# A helical minibinder against a MarR family regulator

The starting design was a 64-residue minibinder with two helices lying against a MarR family transcriptional regulator from Tsukamurella paurometabola.

Target sequence: MVAERHLALARSRDNRLRLAHLRIFSMLMDGPLRAVHIAARLAATKQTVGPVIDELVAWNYLTRTVDPRDRRARILDFTDEGRDLVDALVSLADEMEDEWRALLGPDVLETCRTALWRIIDSQNPLSP

Starting design: MMTEKQKKELVERFLKVYVEYALEYVDEILNEKVFEDRKDLEEWFDRKLKVAMTKAVIEVPENE

The two are predicted to dock like this:
């Protein structure tokens, strides 16, 4: 399993967590989403993702609030406990740095960093 | 142990997410969000790199 370390970390904190829960977390790492958008990003149905979301809400990893623009819709976001777990998962990248360097190769990673920083620097008002 | 197909999928997912984050930064400059300090910008992008890596690992399909 590609996500073996991430799942093991999550399960060390809460042994109820499964890969399906981590995939919900992954969709929400960029901000709150409605359940239908989570399902769409996972190429799944609302019927498939709903029970997983319900568990995460019940276990206090996610909040579910009414969308003020559409009272039939619910917006999902992290609780503080959910965000703490996300931070731990993201920190595994530090432990996997050598593996990522081997996977990407020195040329690919360095080229990506350089190109992206050049774009950012050319648009950044902080540049002298 | 990852297959060559899984390695390719992992790299592609990582690059897509990371490029999207760089584009988000450009949009934020255009919407007048400004980082006060180059160190803060570098730390923000270092975090985004780790998030992109994490999403790629979690989202790679498990099939052969």
């Amino acid at each position: 399993m590609v996500a073996e370390r991430h799942l093991a970390l999550a399960r060390s904190r809460d042994n109820r967590l499964r890969l399906a829960h981590l995939r919900i977390f992954s969709m929400l790492m960029d901000g709150p989403l409605r359940a239908v958008h989570i399902a769409a990003r996972l190429a799944a149905t609302k019927q498939t993702v709903g029970p997983v979301i319900d568990e995460l809400v019940a276990w206090n990893y996610l909040t579910r609030t009414v969308d003020p623009r559409d009272r039939r819709a619910r917006i999902l976001d992290f609780t503080d406990e959910g965000r703490d777990l996300v931070d731990a998962l993201v920190s595994l990248a530090d432990e996997m740095e050598d593996e990522w360097r081997a996977l990407l190769g020195p040329d690919v990673l360095e080229t990506c960093r350089t190109a992206l920083w050049r774009i950012i620097d050319s648009q950044n008002p902080l540049s002298p | 142990m990852m297959t060559e197909k899984q390695k390719k999928e992992l790299v592609e997912r990582f690059l897509k997410v990371y490029v999207e984050y760089a584009l988000e930064y450009v949009d934020e400059i255009l919407n007048e969000k400004v980082f006060e300090d180059r160190k803060d910008l570098e730390e923000w992008f270092d975090r985004k790199l780790k998030v992109a890596m994490t999403k790629a690992v979690i989202e790679v399909p498990e099939n052969e």

The binder's first helix followed a hydrophobic strip formed by target Trp100, Leu103, Leu104, Leu116 and Ile120. Its second helix ran from target Trp117, past Val90 and Met29, to Leu22 and Arg23, making salt bridges along the way. The structures and effects on binding described here came from a prediction model, so they are plausible estimates rather than measurements. Each mutant was made from, and compared with, the best design so far, called the reference.

## The central helix faces

Y21K+A22I+L49W changed binder Tyr21, which hydrogen-bonded to target Asp30, Ala22, which rested on target Leu116, and Leu49, which grazed target Arg113. The mutant ranked worse than the starting design. Lys21 paired with Asp30, Ile22 added target Ile120, and Trp49 reached target Glu97, Leu109 and Arg113. Contacts with target Leu103 and Leu104 thinned, so the added bulk may have unsettled the first helix.

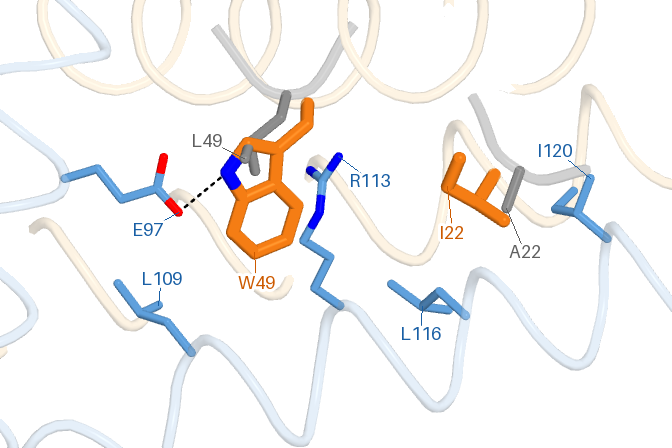
L49W and A22I near target Glu97, Arg113, Leu116 and Ile120, with old side chains gray, new ones orange and target residues blue. Here and below, any dashes link polar atoms that lie close in one sampled model; the text goes by what most predictions agree on, which may be fewer bonds.

T54F replaced a second-helix threonine lying on target Leu89 and Val90. The predicted effect was neutral. The ring also reached target His6, Ser26 and Met29, but salt bridges to target Asp30 and Arg113 disappeared, perhaps cancelling the gain.

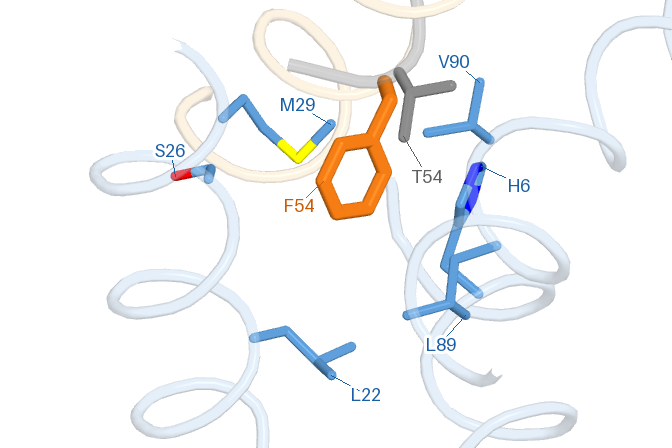
T54F among target His6, Ser26, Met29, Leu89 and Val90.

Y25T, at a first-helix tyrosine touching target Ile120, was predicted to destabilize the complex. Threonine made no lasting contact, probably because it was too short to span the gap.

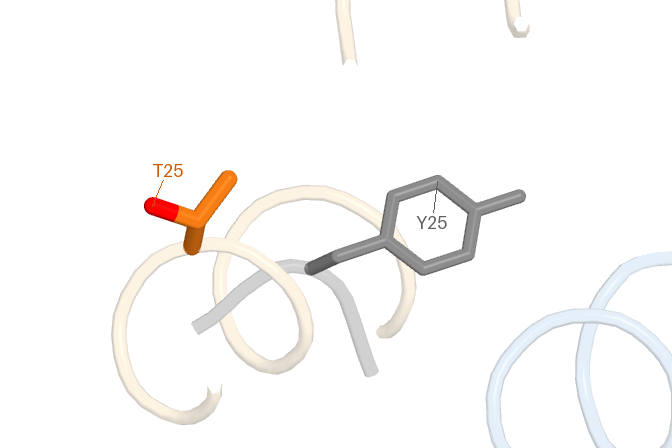
Y25T, with the old binder overlaid on the new pose and no target residue close enough to draw.

Y18F+V19L+M53I altered binder Tyr18, on target Leu116, Val19, which had no stable partner, and Met53, on target Trp100. This mutant ranked better and became the reference. Ile53 stayed on Trp100, neither Phe18 nor Leu19 held a steady contact, and binder Val26 and Phe35 picked up target Ile119 and Asn124. Leucine suits a helix better than valine, which may have helped, but no single mutation could be credited.

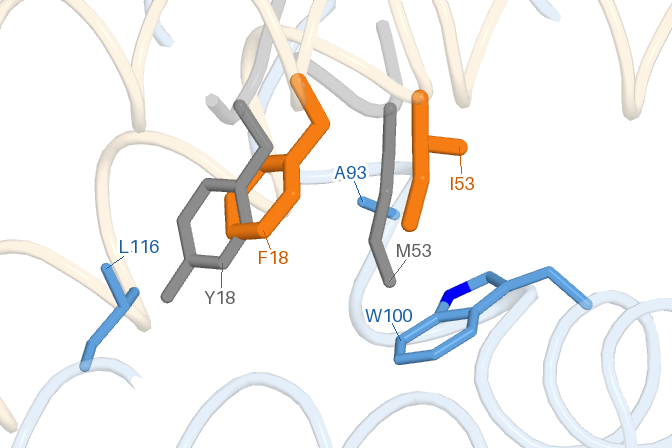
M53I and Y18F with target Ala93, Trp100 and Leu116.

Y21H+A22F+K50V involved binder Tyr21, bonded to target Asp30, Ala22, now just brushing target Leu116, and Lys50, which lay against target Ala93 and formed a salt bridge with Asp94. By the model, the mutant was far less likely to bind. His21 kept the hydrogen bond and Phe22 covered target Leu116 and Ile119, while Val50 met target Val90 and Asp94. Leaving that aspartate against a nonpolar side chain was a plausible cost, although K50V was never tested alone.

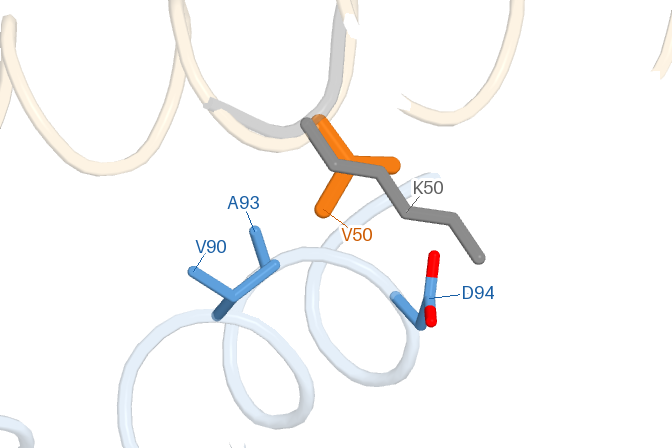
K50V beside target Val90, Ala93 and Asp94.

## The connecting loop and its flanking helices

D46E lengthened a second-helix aspartate that had no steady partner in the reference. The predicted effect was negative. Glu46 formed a salt bridge with target Arg113, but binder Val26 and Phe35 left target Ile119 and Asn124. The new charge pair may not have repaid that lost packing.

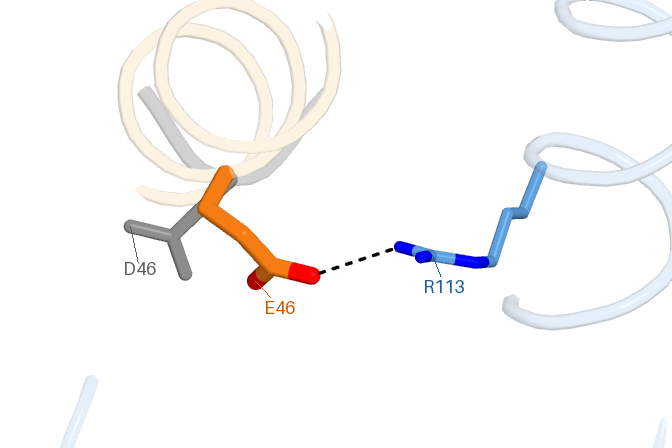
D46E with target Arg113.

L10I+F35H+R38Q changed binder Leu10, on target Leu103, the loop residue Phe35, on target Asn124, and Arg38, which lay on target Trp117 near the like charge of Arg113. It ranked far worse. The binder shifted, with Ile10 on target Trp100, His35 only skimming target Leu126, and Gln38 hydrogen-bonded to target Asp121 and Asn124. These polar bonds apparently could not replace hydrophobic contacts lost along both helices.

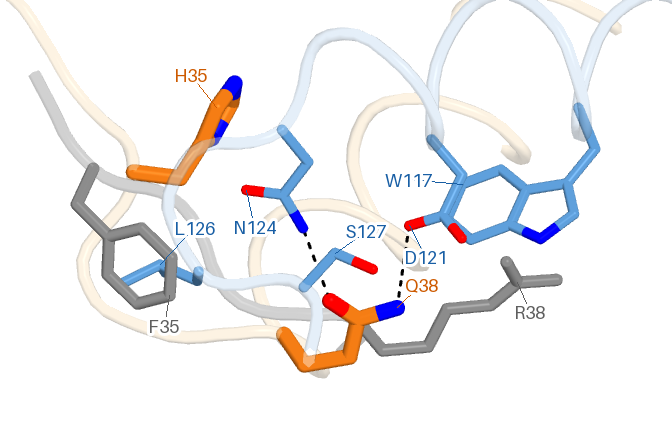
R38Q and F35H near target Trp117, Asp121, Asn124 and Leu126, with the old binder overlaid on the new pose.

L30M+F35Y+K50V replaced binder Leu30, which touched target Ile119 and Gln123, along with Phe35 and Lys50, the partners of target Asn124 and Asp94. The combination was predicted to destabilize the complex greatly. The model could not place the binder reliably, so no new contacts could be read. Sharing K50V with another steep drop cast suspicion on that mutation without proving it responsible.

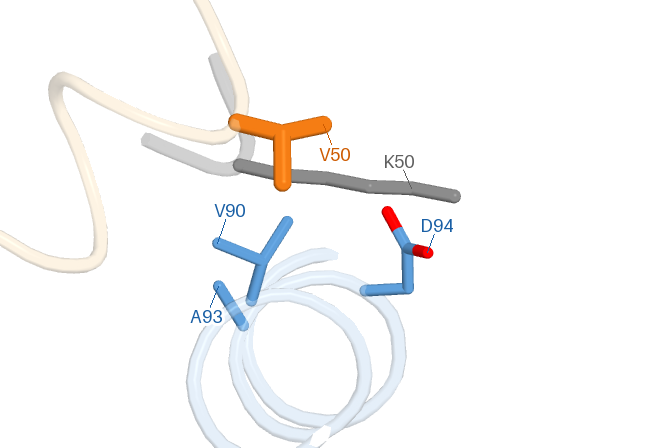
K50V with target Val90, Ala93 and Asp94.

K16E reversed the charge of a first-helix lysine with no lasting target contact. The mutant was less likely to bind, by the model. Glu16 found no partner either, and although packing on target Ile119 and Asn124 was lost elsewhere, nothing local explained the result.

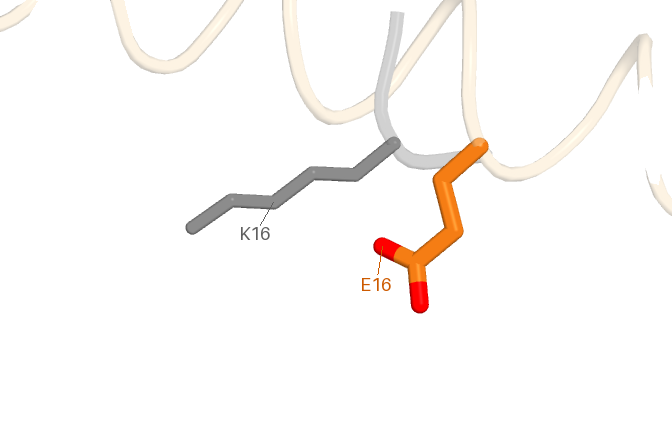
K16E, with no target residue close enough to draw.

L41F enlarged a second-helix leucine nestled among target Leu116, Trp117 and Ile120. It ranked worse. Phenylalanine kept those neighbours and added target Arg113, yet binder Val26 and Phe35 again lost their partners. The ring may have been too bulky for this end of the binder to sit as before.

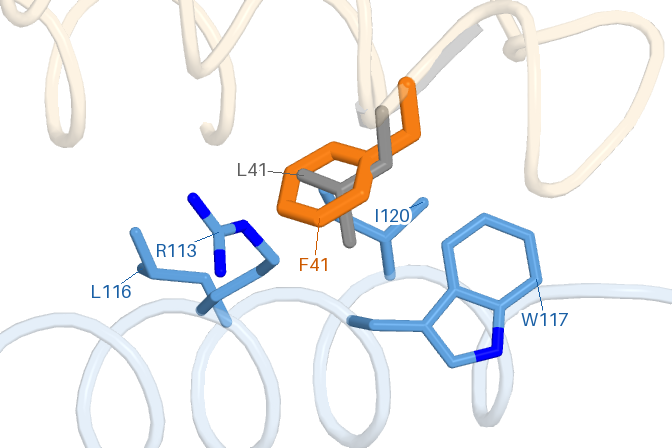
L41F among target Arg113, Leu116, Trp117 and Ile120.

E36I, at a loop glutamate on the fringe of target Trp117 and Ile120, left the ranking about the same. Ile36 settled on Ile120 as binder Leu41 came off it, suggesting that one hydrophobic contact was traded for another.

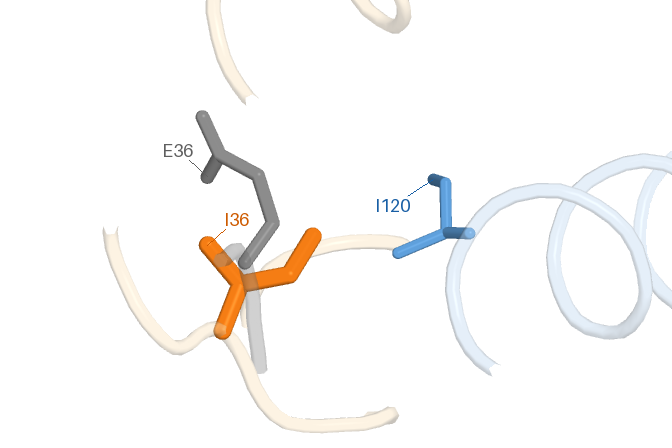
E36I beside target Ile120.

## Along the second helix

I58H replaced an isoleucine that sat among target His6, Leu22, Arg23 and Ser26 and made a backbone hydrogen bond to Arg23. The predicted effect was strongly negative. No reliable pose emerged, possibly because a flat, polar ring could not fill a site suited to a branched aliphatic group.

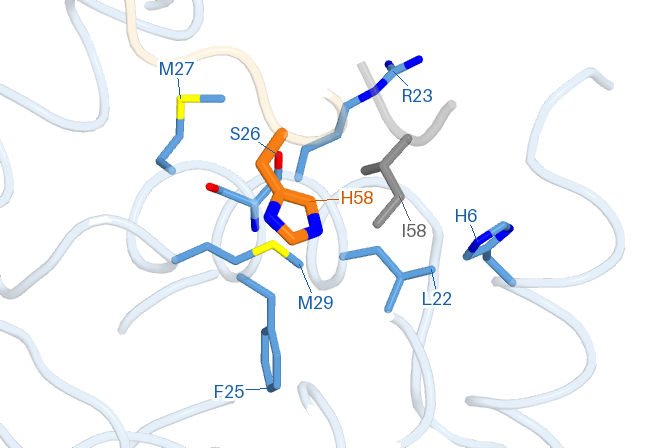
I58H overlaid on the earlier design's pose, near target His6, Leu22, Arg23 and Ser26.

L30I+L41F+W44Y changed binder Leu30, on target Ile119 and Gln123, Leu41, on target Leu116, Trp117 and Ile120, and Trp44, also on Leu116. The mutant ranked far worse. Phe41 packed as it had alone, while Ile30 and Tyr44 both fell out of steady contact. Since L41F alone cost less, those losses probably added to the damage.

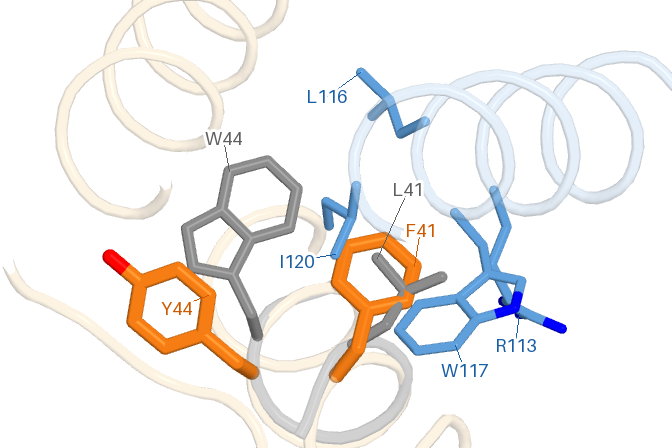
L41F and W44Y with target Arg113, Leu116, Trp117 and Ile120.

L49M exchanged a leucine touching target Trp100 and Leu109. By the model, binding was about as likely as before. Methionine retained only Leu109, but its similar size and hydrophobicity seemed sufficient.

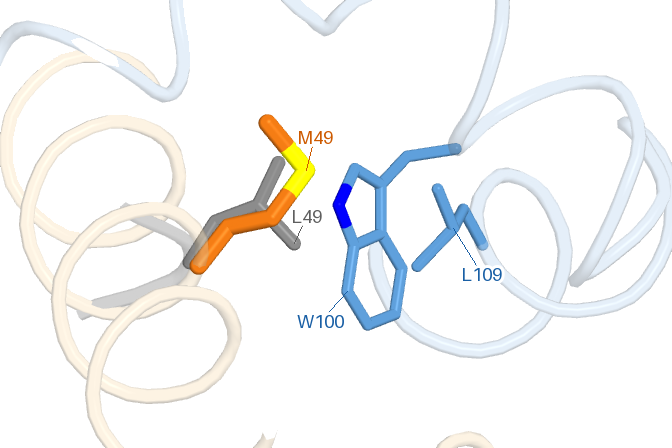
L49M near target Trp100 and Leu109.

P61A removed a proline at the end of the second helix that made only glancing contact with target Arg23. It was predicted to stabilize the complex and was carried into the new reference. Ala61 lay against target Val2 and Leu19, and the pose shifted, bringing binder Leu15 onto target Leu104 and Val108 while binder Tyr21 lost its bond to target Asp30. Alanine restores the backbone NH that proline lacks, which may have let the helix end sit more snugly.

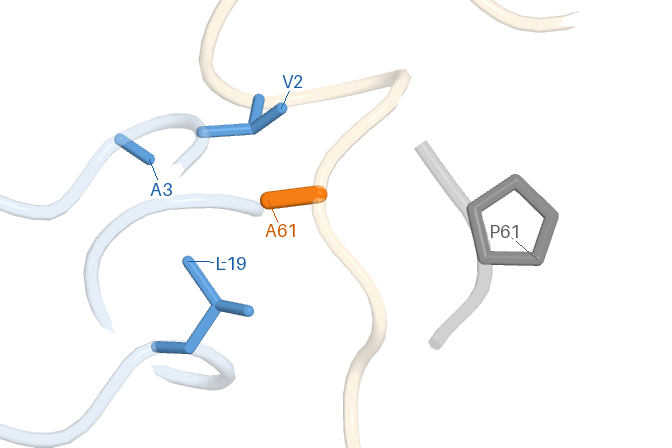
P61A near target Val2, Ala3 and Leu19, with the old binder overlaid on the new pose.

R47K swapped an arginine that formed a salt bridge with target Asp87. The ranking hardly moved. Lysine held no steady contact, suggesting that this bridge contributed little.

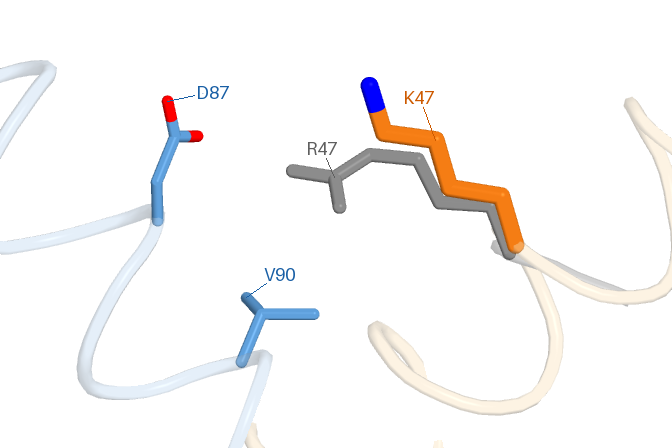
R47K with target Asp87 and Val90.

A61L enlarged the new alanine resting on target Val2 and Leu19. The predicted effect was negligible, so alanine stayed. Leucine touched target Ala3 and Leu19, while binder Leu10 lost target Val2 and Trp100. The tie fitted the idea that removing proline mattered more than side-chain size.

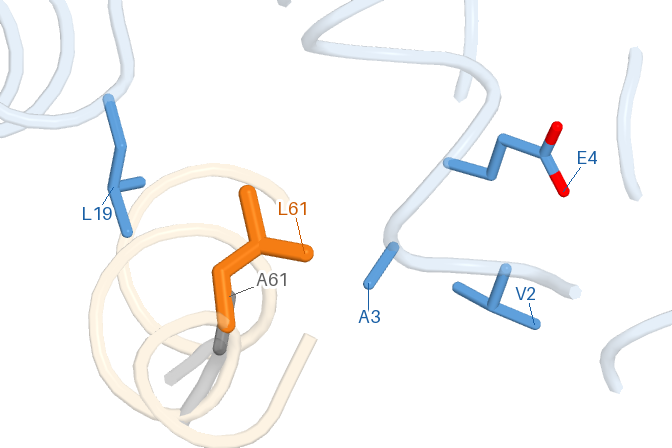
A61L beside target Val2, Ala3, Glu4 and Leu19.

## The patch around target Trp100

F14Q replaced a first-helix phenylalanine lying on target Trp100 and Leu104. The mutant was more likely to bind, by the model, and became the reference. Gln14 hydrogen-bonded to Trp100 while still resting against it, and binder Val11, Leu15 and Phe18 gathered on that ring as Leu10 left it. The slimmer glutamine may have satisfied the indole NH while making room for its hydrophobic neighbours.

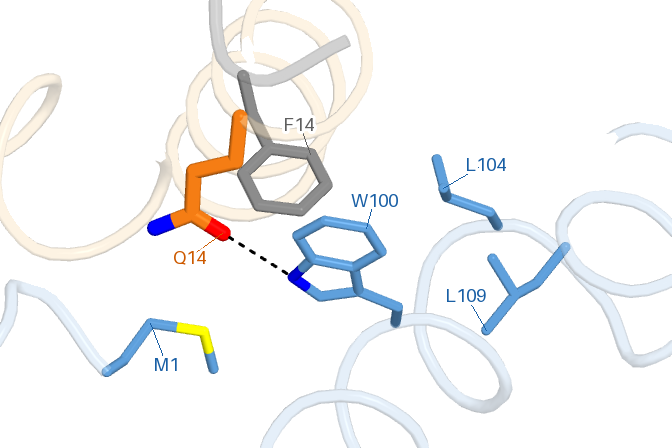
F14Q with target Met1, Trp100, Leu104 and Leu109.

## The whole interface

The best design carried F14Q+Y18F+V19L+M53I+P61A. It ranked far better than the start, and its interface was predicted with confidence.

Final design: MMTEKQKKELVERQLKVFLEYALEYVDEILNEKVFEDRKDLEEWFDRKLKVAITKAVIEVAENE

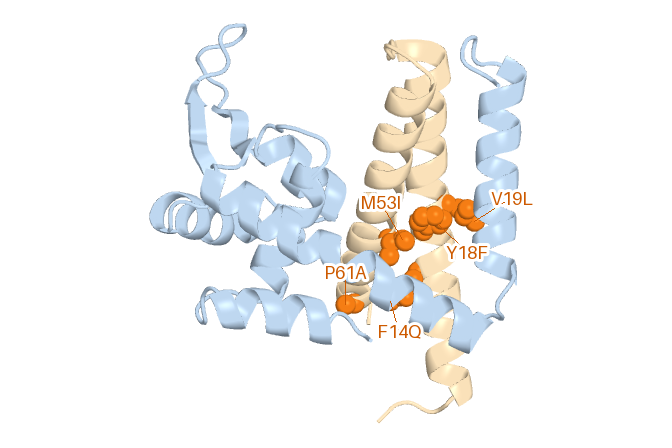
The final complex, with the target pale blue, the binder pale orange and side chains that differ from the start as orange spheres.

The predictions favored a hydrophobic collar around target Trp100, made of binder Val11, Leu15, Phe18 and Ile53, with a hydrogen-bonding glutamine at position 14. They also favored tyrosine over threonine at binder position 25, leucine over phenylalanine at 41, isoleucine over histidine at 58, and a helix-friendly alanine or leucine at 61. Binder Val51 and Thr54 covered target Met29 and Val90, flanked by Lys50 and Lys55 pairing with target Asp94 and Asp30. Lys50 and the binder's Leu30 and Phe35 looked worth keeping, though that evidence came only from combined mutations.

The changes to avoid, by the model, were those that gained a local contact at the expense of packing elsewhere. Neither a larger ring nor an extra salt bridge was enough by itself to improve predicted binding.